The target is a Spore coat protein U/FanG domain-containing protein from Novosphingobium, and the sequence used here may be one domain of it: MRSSRIARLALVLAAVSTGVCAPMPVSAAGCTVCICGMSTTALSFGTYNPSSSTARTATATVSVNCISITLPINTAVDLSLSAGTSGTAAAREMANGTARLGYNIFQDAGHATIWGNGSNGGQAQSLSITNSLNYTANRTAYGRIPANQYVSTGSYTDPIIVTFTF

The site is a stretch of β-strands and nearby loops that offers hydrophobic side chains alongside backbone groups free to form hydrogen bonds. The binder is a nanobody (VHH), starting from this sequence: EVQLVESGGGLVQPGGSLRLSCAASGFTVRNYIMGWFRQAPGQEREFVAWIRPYSDKTYYSDSAKGRFTISRDNAKNTVYLQMNSLKPEDTGVYFCAKIGTDPDTGLSSLSWGQGTQVTVSS

Computed backbone of the complex, before any changes:
């Protein structure tokens, strides 16, 4: 065990809006013409000590809004996270070259429900928009790195795409 | 500071015409979706027309098609709504709107003017 080594960890959340590009009309799926935006904060774990017996946790905020140009919005929408480098949200990992550090992103503070897209090993989050011309919502991403992972020193990252679908 | 000042409203008889103006400051109208909305007494604000950034392409509500024309004068930083063949149901407060994505946050935003009253009655 290399007890004197410390891995620095960073997670890059990239917001990607899918669905309708502003100013394009949307068919009658609950929004005729909508402009939606999305913002995220970084999910940064700081320094991970492989010798620690406790998991490392962090949070980030995903913010979304939608403005209807025509009629109030009445629809259900999904917020999804990509699987990242590992190819599966069930077992996410950050990379530093060929080195890998296991982690995951959850929908809840108890780290019970993996945040994904519904088909990649984690569940999407559903949001209901009811009779709104200007809708806003915030959701917290709960990150967790399990304890006792003995990895080489360096900077570990995992690009995650956040997708807003309606 | 973003400001939108509507003008040109008034009282007009059915079948008449009005041209509304929206003078904008603090931003360049060419770069944003610009639109007109209206609010009749006791009703929610509804869409009338909008115009795309950078182009002359326009979009209208069903009630406005064929009677109203939105246009933009980039040199004056002003948006217009030409309203022809006015009907009593066109009565309401007309608002100019700036709609776009805030480049600093990535979130969509909406800015309104104070509105100008249009009354169509005999």
């Amino acid at each position: 065990m290399r007890s004197s080594r410390i891995a620095r960890l960073a997670l890059v959340l990239a917001a990607v809006s899918t669905g309708v590009c502003a100013p394009m009309p949307v068919s009658a799926a609950g929004c005729t013409v909508c402009i939606c935006g999305m913002s995220t904060t970084a999910l940064s774990f700081g320094t991970y000590n492989p010798s620690s017996s406790t998991a490392r946790t962090a949070t980030a905020t995903v913010s979304v809004n939608c403005i209807s140009i025509t009629l109030p919005i009445n629809t259900a929408v999904d917020l999804s996270l990509s699987a990242g480098t590992s190819g599966t949200a069930a077992a996410r990992e950050m990379a530093n070259g060929t080195a890998r550090l296991g982690y995951n992103i959850f929908q809840d503070a108890g780290h019970a429900t993996i945040w994904g897209n519904g088909s990649n090993g984690g569940q999407a989050q559903s949001l209901s928009i009811t009779n709104s011309l200007n809708y806003t919502a915030n959701r917290t991403a709960y990150g967790r790195i399990p304890a006792n992972q003995y990895v080489s020193t360096g900077s570990y990252t995992d690009p995650i795409i956040v997708t807003f679908t309606f | 500071e973003v400001q939108l000042v509507e003008s040109g409203g008034g009282l007009v008889q059915p079948g008449g015409s009005l041209r509304l103006s929206c003078a904008a400051s603090g931003f360049t109208v060419r770069n944003y979706i610009m639109g007109w909305f209206r609010q009749a007494p006791g009703q929610e604000r509804e869409f009338v027309a909008w115009i795309r950034p950078y182009s002359d392409k326009t979009y209208y509500s069903d009630s406005a098609k064929g009677r109203f024309t939105i246009s933009r004068d980039n040199a004056k930083n002003t948006v217009y709504l030409q309203m022809n063949s006015l009907k009593p149901e066109d009565t309401g407060v007309y608002f100019c709107a700036k709609i776009g994505t805030d480049p600093d946050t990535g979130l969509s935003s909406l800015s309104w003017g104070q509105g100008t009253q249009v009354t169509v009655s005999s």

Every structure and every effect on binding described here is computed, not measured. Numbering runs sequentially along each chain and follows no antibody scheme. Each design is made from, and compared with, the best one so far, called the template.

The first design is T105Q, in the binder's CDR3, where the backbone of T105 hydrogen-bonds to target S39. The swap is predicted to impair binding. No reliable pose emerges, and since glutamine has the same backbone groups, the old contact does not explain the result.

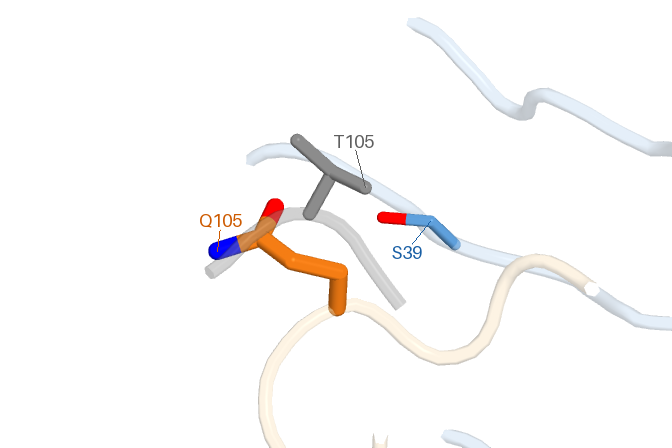
T105Q beside target S39, with the old side chain in gray, the new one in orange and the target in blue. The close-ups each come from a single predicted structure, whose polar contacts are dashed; only those that persist from model to model count as bonds in the text.

G106W changes the next CDR3 residue, a glycine that shares a backbone-to-backbone hydrogen bond with target M38. Predicted affinity decreases, and the nanobody cannot be placed with confidence. Such close pairing of main chains may leave little room for an indole ring.

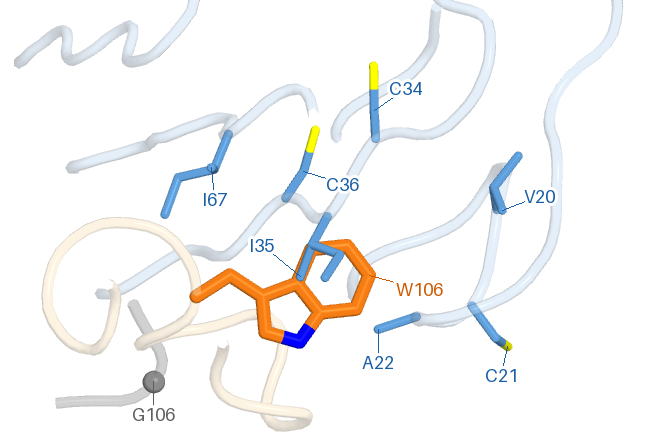
G106W laid onto the template's pose, with target V20, C21, A22, C34, I35, C36 and I67.

L107P replaces a CDR3 leucine that lies across target M38, S39, S63, V64 and N65. Predicted binding is reduced, with no dependable model of the complex. Proline has less reach than leucine and restricts the backbone, and either could unseat the loop.

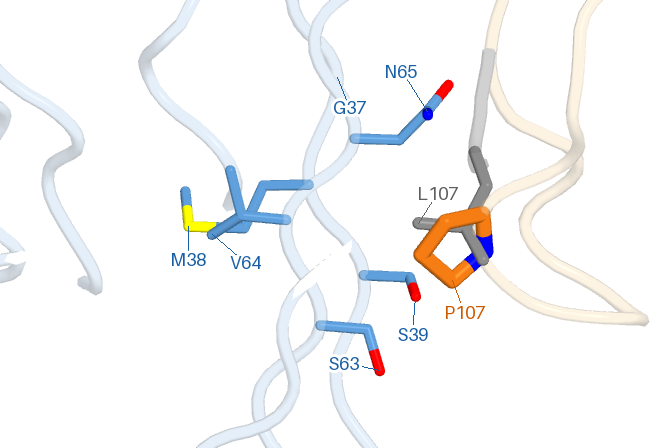
L107P with target G37 to S39 and S63 to N65.

G106T puts a small, branched side chain on the glycine that pairs with target M38. This is expected to reduce affinity. The pose is uncertain, but threonine is much smaller than tryptophan, which suggests that even modest bulk is unwelcome here.

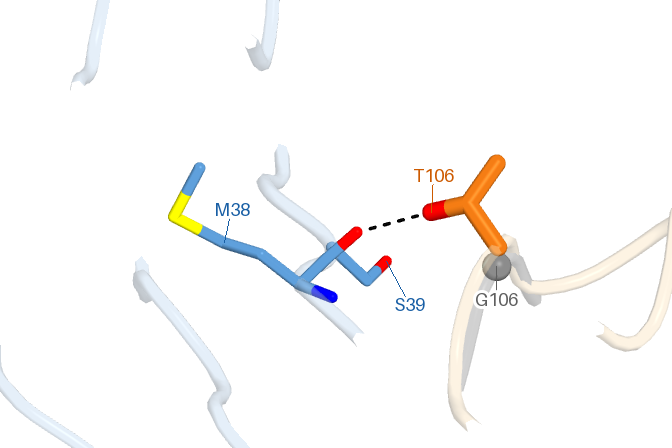
T106 in place of G106, next to target M38 and S39.

I99Y alters the start of CDR3, where isoleucine rests against target I35 and I69. It is predicted to impair binding, and no clear binding mode remains. A longer ring with a polar tip may fit poorly against these aliphatic side chains.

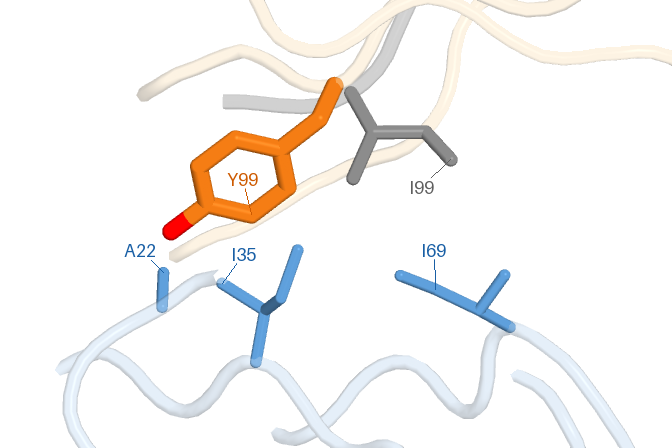
I99Y laid onto the template's pose, near target A22, I35 and I69.

L107S exchanges the leucine spanning the target strands around M38 and V64 for a small polar residue. Predicted affinity decreases, and the new contacts cannot be assigned. Serine lacks proline's backbone restriction, so the loss of leucine's hydrophobic surface is the likely common cause.

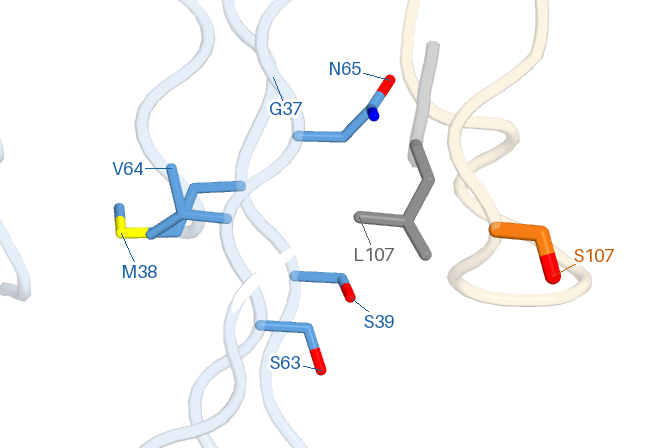
L107S facing target G37 to S39 and S63 to N65.

G106Y places tyrosine at the backbone contact with target M38. Predicted binding is reduced, again without a trustworthy pose. Tryptophan, threonine and tyrosine all fall short of glycine, perhaps because the loop needs its small size or its unusual backbone freedom.

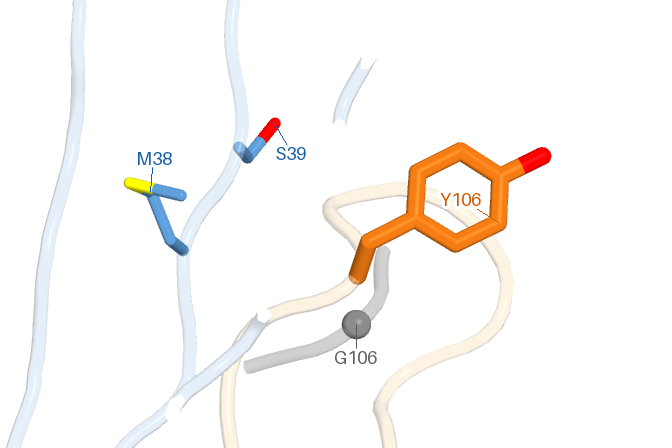
G106Y alongside target M38 and S39.

W50M+S109Y changes a CDR2 tryptophan that contacts target P23 and I69, and a CDR3 serine that only grazes target I67. The pair is expected to reduce affinity. The complex is poorly defined, and the cause could be the loss of the broad ring at 50, the added bulk at 109, or both.

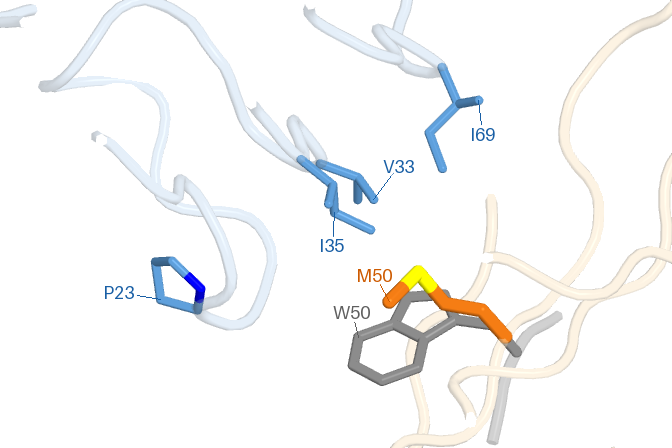
W50M with target P23, V33, I35 and I69.

S108F replaces a CDR3 serine whose hydroxyl hydrogen-bonds to the backbone of target I35 and G37. That serine also sits against target I35 and I67 and bonds through its own backbone to target N65. Predicted affinity decreases, and no convincing pose is found. Phenylalanine cannot make the hydroxyl's bonds, and in this template its ring apparently does not compensate.

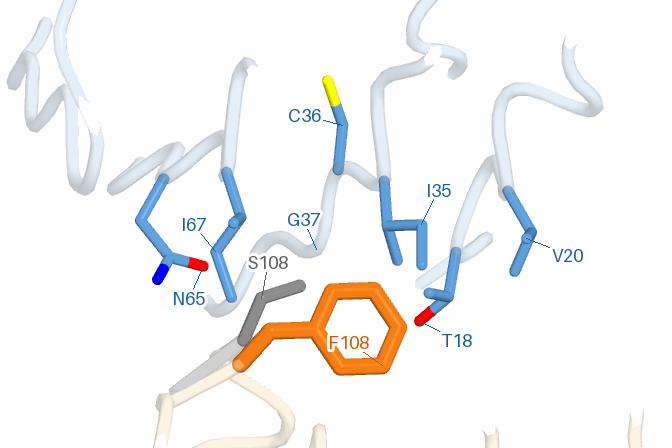
S108F among target T18, V20, I35, C36, G37, N65 and I67.

S109L, on its own, changes the serine that brushes target I67. The swap is predicted to impair binding and leaves the nanobody's placement unresolved. Having a target isoleucine nearby does not seem enough to make this a good position for a hydrophobic side chain.

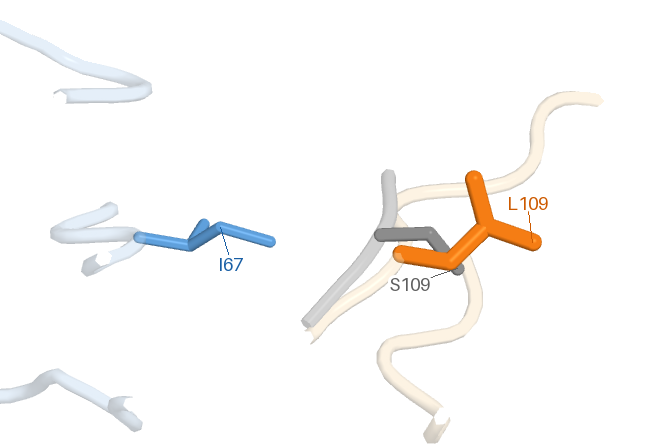
S109L next to target I67.

Y59I+S109V alters a CDR2 tyrosine that leans on target V33, together with the serine at the edge of target I67. Predicted binding is reduced, and the model is too uncertain to show new contacts. The result fits a preference for serine at 109, although losing the tyrosine may also contribute.

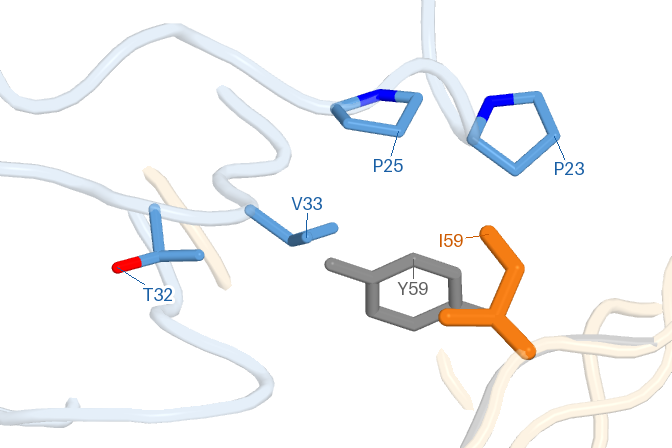
Y59I laid onto the template's pose, with target P23, P25, T32 and V33.

R52N+Y59T shortens two CDR2 side chains: R52, which touches target P23 and M24, and Y59, which touches target V33. Predicted binding is essentially unchanged. Neither new residue keeps a consistent contact, and binder I99 loses touch with target I69, so these contacts probably contribute little in this pose. The starting sequence is still the template.

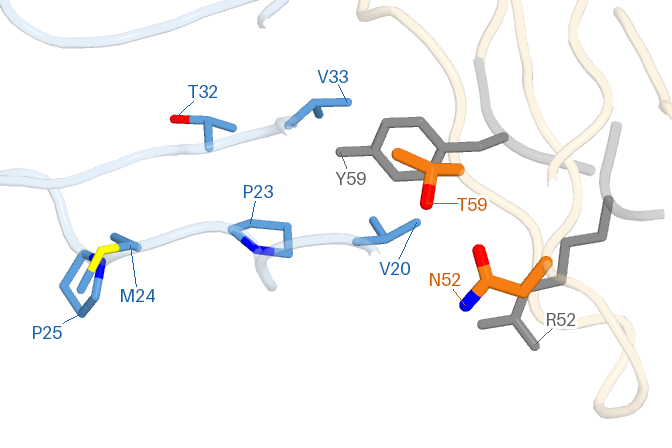
R52N+Y59T with target V20, P23, M24, P25, T32 and V33.

I33W+S108Y introduces two aromatic residues. In CDR1, I33 contacts target P23 and I35, while in CDR3, S108 hydrogen-bonds to target I35, G37 and N65 and touches I67. Predicted affinity increases, and this design becomes the template.

The pose shifts. W33 lies against target I35 and I69, and Y108 covers target I35, C36, G37 and I67, keeping the backbone bond to N65 but giving up serine's side-chain bonds. Binder W50 gains a hydrogen bond to the backbone of target I69, and binder Y59 now meets target I69 and T70. Meanwhile, binder F47 leaves target I69, and binder I99 leaves target I35 and I69. The new rings plausibly cover this hydrophobic strand surface better, but neither swap can be credited alone. The contrast with S108F could reflect the tyrosine hydroxyl, the presence of W33, or both.

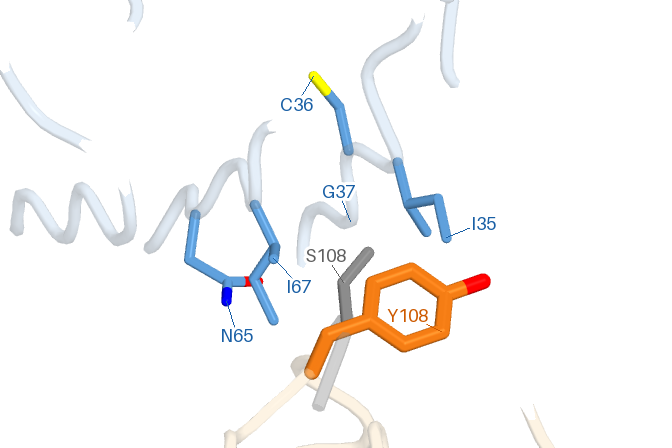
S108Y against target I35, C36, G37, N65 and I67.

L110W enlarges a CDR3 leucine that, in the new template, contacts target I67 and N134. It is expected to reduce affinity and is not kept. Tryptophan holds on to I67 but not N134, and binder Y59 loses target I69, although binder L107 picks up target V64. The large ring may nudge the rest of the interface out of position.

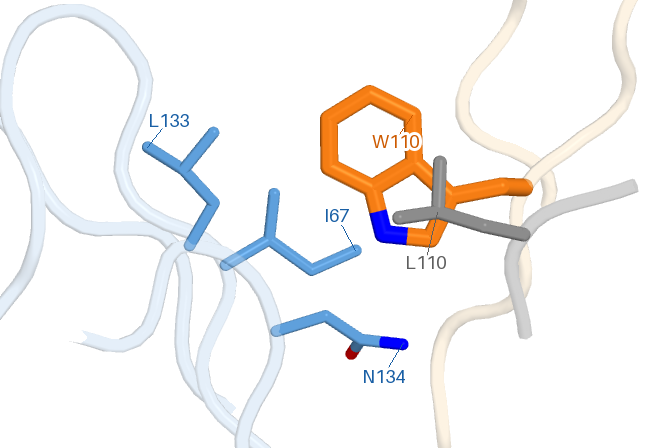
L110W with target I67, L133 and N134.

T101R changes a CDR3 threonine that has no lasting contact with the target. Predicted binding is improved, and the swap joins the template. Arginine makes no regular contact either, though binder L107 gains one with target V64. An indirect effect on the loop is possible, but the contacts do not really explain the gain.

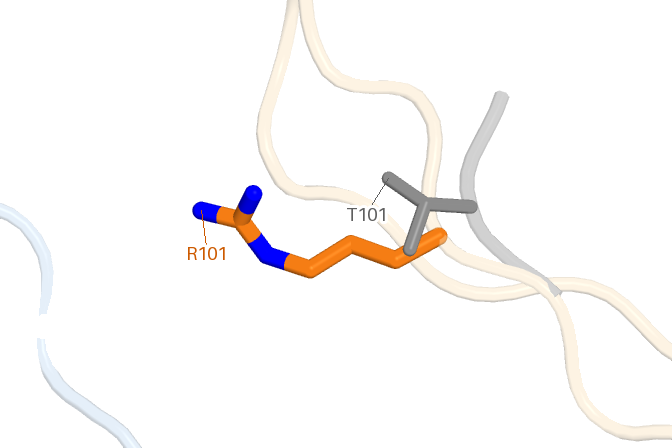
T101R with the old binder laid onto the new pose and no target residue close enough to draw.

L110I exchanges the leucine, now resting on target I67 and L133, for its isomer. The swap is predicted to improve binding and is carried forward. Isoleucine touches the same target residues, so the difference may be one of shape: branching nearer the backbone could give a closer fit or steady an extended stretch of CDR3.

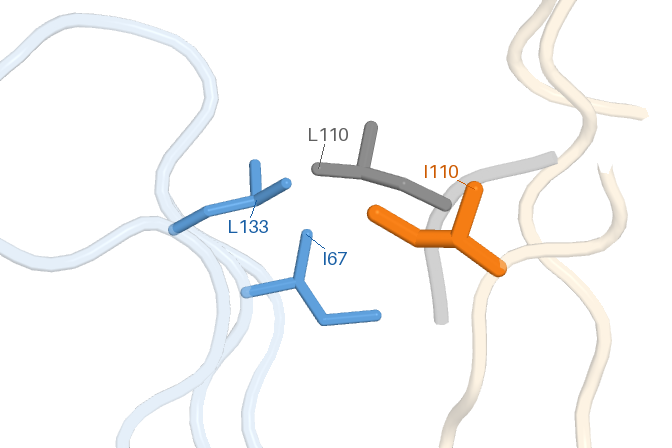
L110I beside target I67 and L133.

Y108W+S109T changes neighbouring CDR3 residues. Y108 covers target I35, C36, G37 and I67 and bonds to N65, while S109 only skims target I67. Predicted affinity decreases, so the template stays. W108 adds a hydrogen bond to the backbone of target C36 and keeps the bond to N65, but loses contact with G37. T109 makes only glancing contact with target I67 and N134. This design alone cannot separate the two effects.

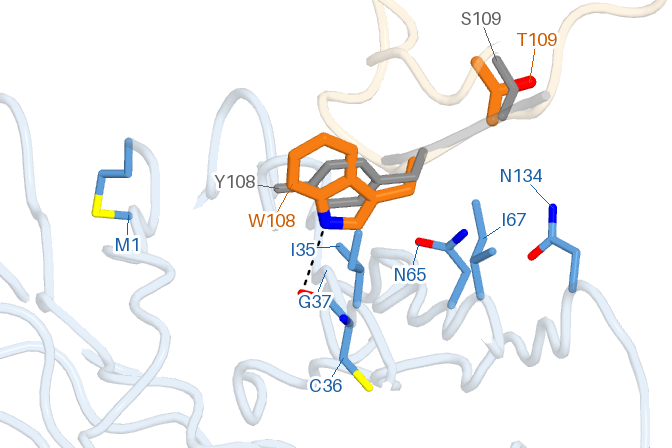
Y108W+S109T with target M1, I35, C36, G37, N65, I67 and N134.

Y108W alone replaces the tyrosine lying over target I35 to G37 and I67, leaving S109 in place. Predicted binding is reduced. Tryptophan again gains the bond to target C36 and loses G37, so this swap is unfavorable even without S109T. Tyrosine's fit along the strand seems to matter more than an extra hydrogen bond.

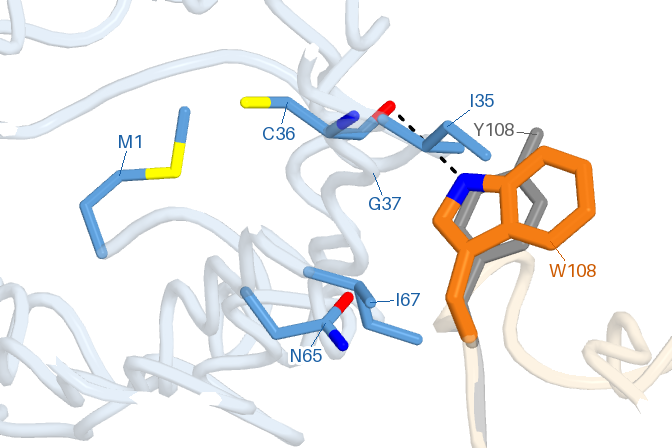
Y108W with target M1, I35, C36, G37, N65 and I67.

The best design overall is I33W+T101R+S108Y+L110I. Its predicted binding is greatly improved over the start, and its interface is modelled with moderate confidence. Its sequence is: EVQLVESGGGLVQPGGSLRLSCAASGFTVRNYWMGWFRQAPGQEREFVAWIRPYSDKTYYSDSAKGRFTISRDNAKNTVYLQMNSLKPEDTGVYFCAKIGRDPDTGLYSISWGQGTQVTVSS

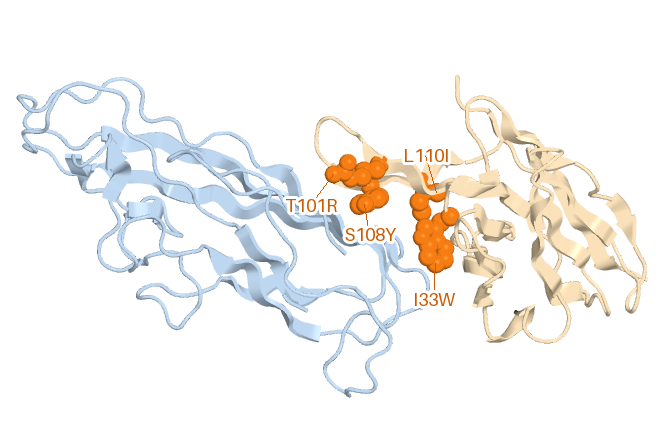
The whole final complex, with the target in pale blue, the binder in pale orange and the side chains that differ from the start as orange spheres.

Against this target, the predictions favor a mostly hydrophobic interface centred on CDR3. Binder position 107 does best as leucine, reaching across target G37 to S39 and S63 to N65. Position 108 does best as tyrosine, lying over target I35 to G37 and I67 with its backbone bonded to N65, in combination with a binder tryptophan at 33 that covers target I35 and I69. Position 110 favors a medium-sized aliphatic side chain against target I67 and L133, with isoleucine ahead of leucine. Around this core, binder W50 and Y59 meet the target loop at I69 and T70, binder I99 touches target I67, and framework residues F37 and W112 rest on target L133. Arginine at 101 is also favored, though it has no clear partner.

The predictions argue against proline or serine at 107 and against tryptophan at 108 or 110. In the starting background, they also favor keeping glycine at 106 and serine at 109, and they disfavor T105Q, I99Y, S108F on its own, and W50M together with S109Y. Added bulk appears useful only where its shape matches the strand surface.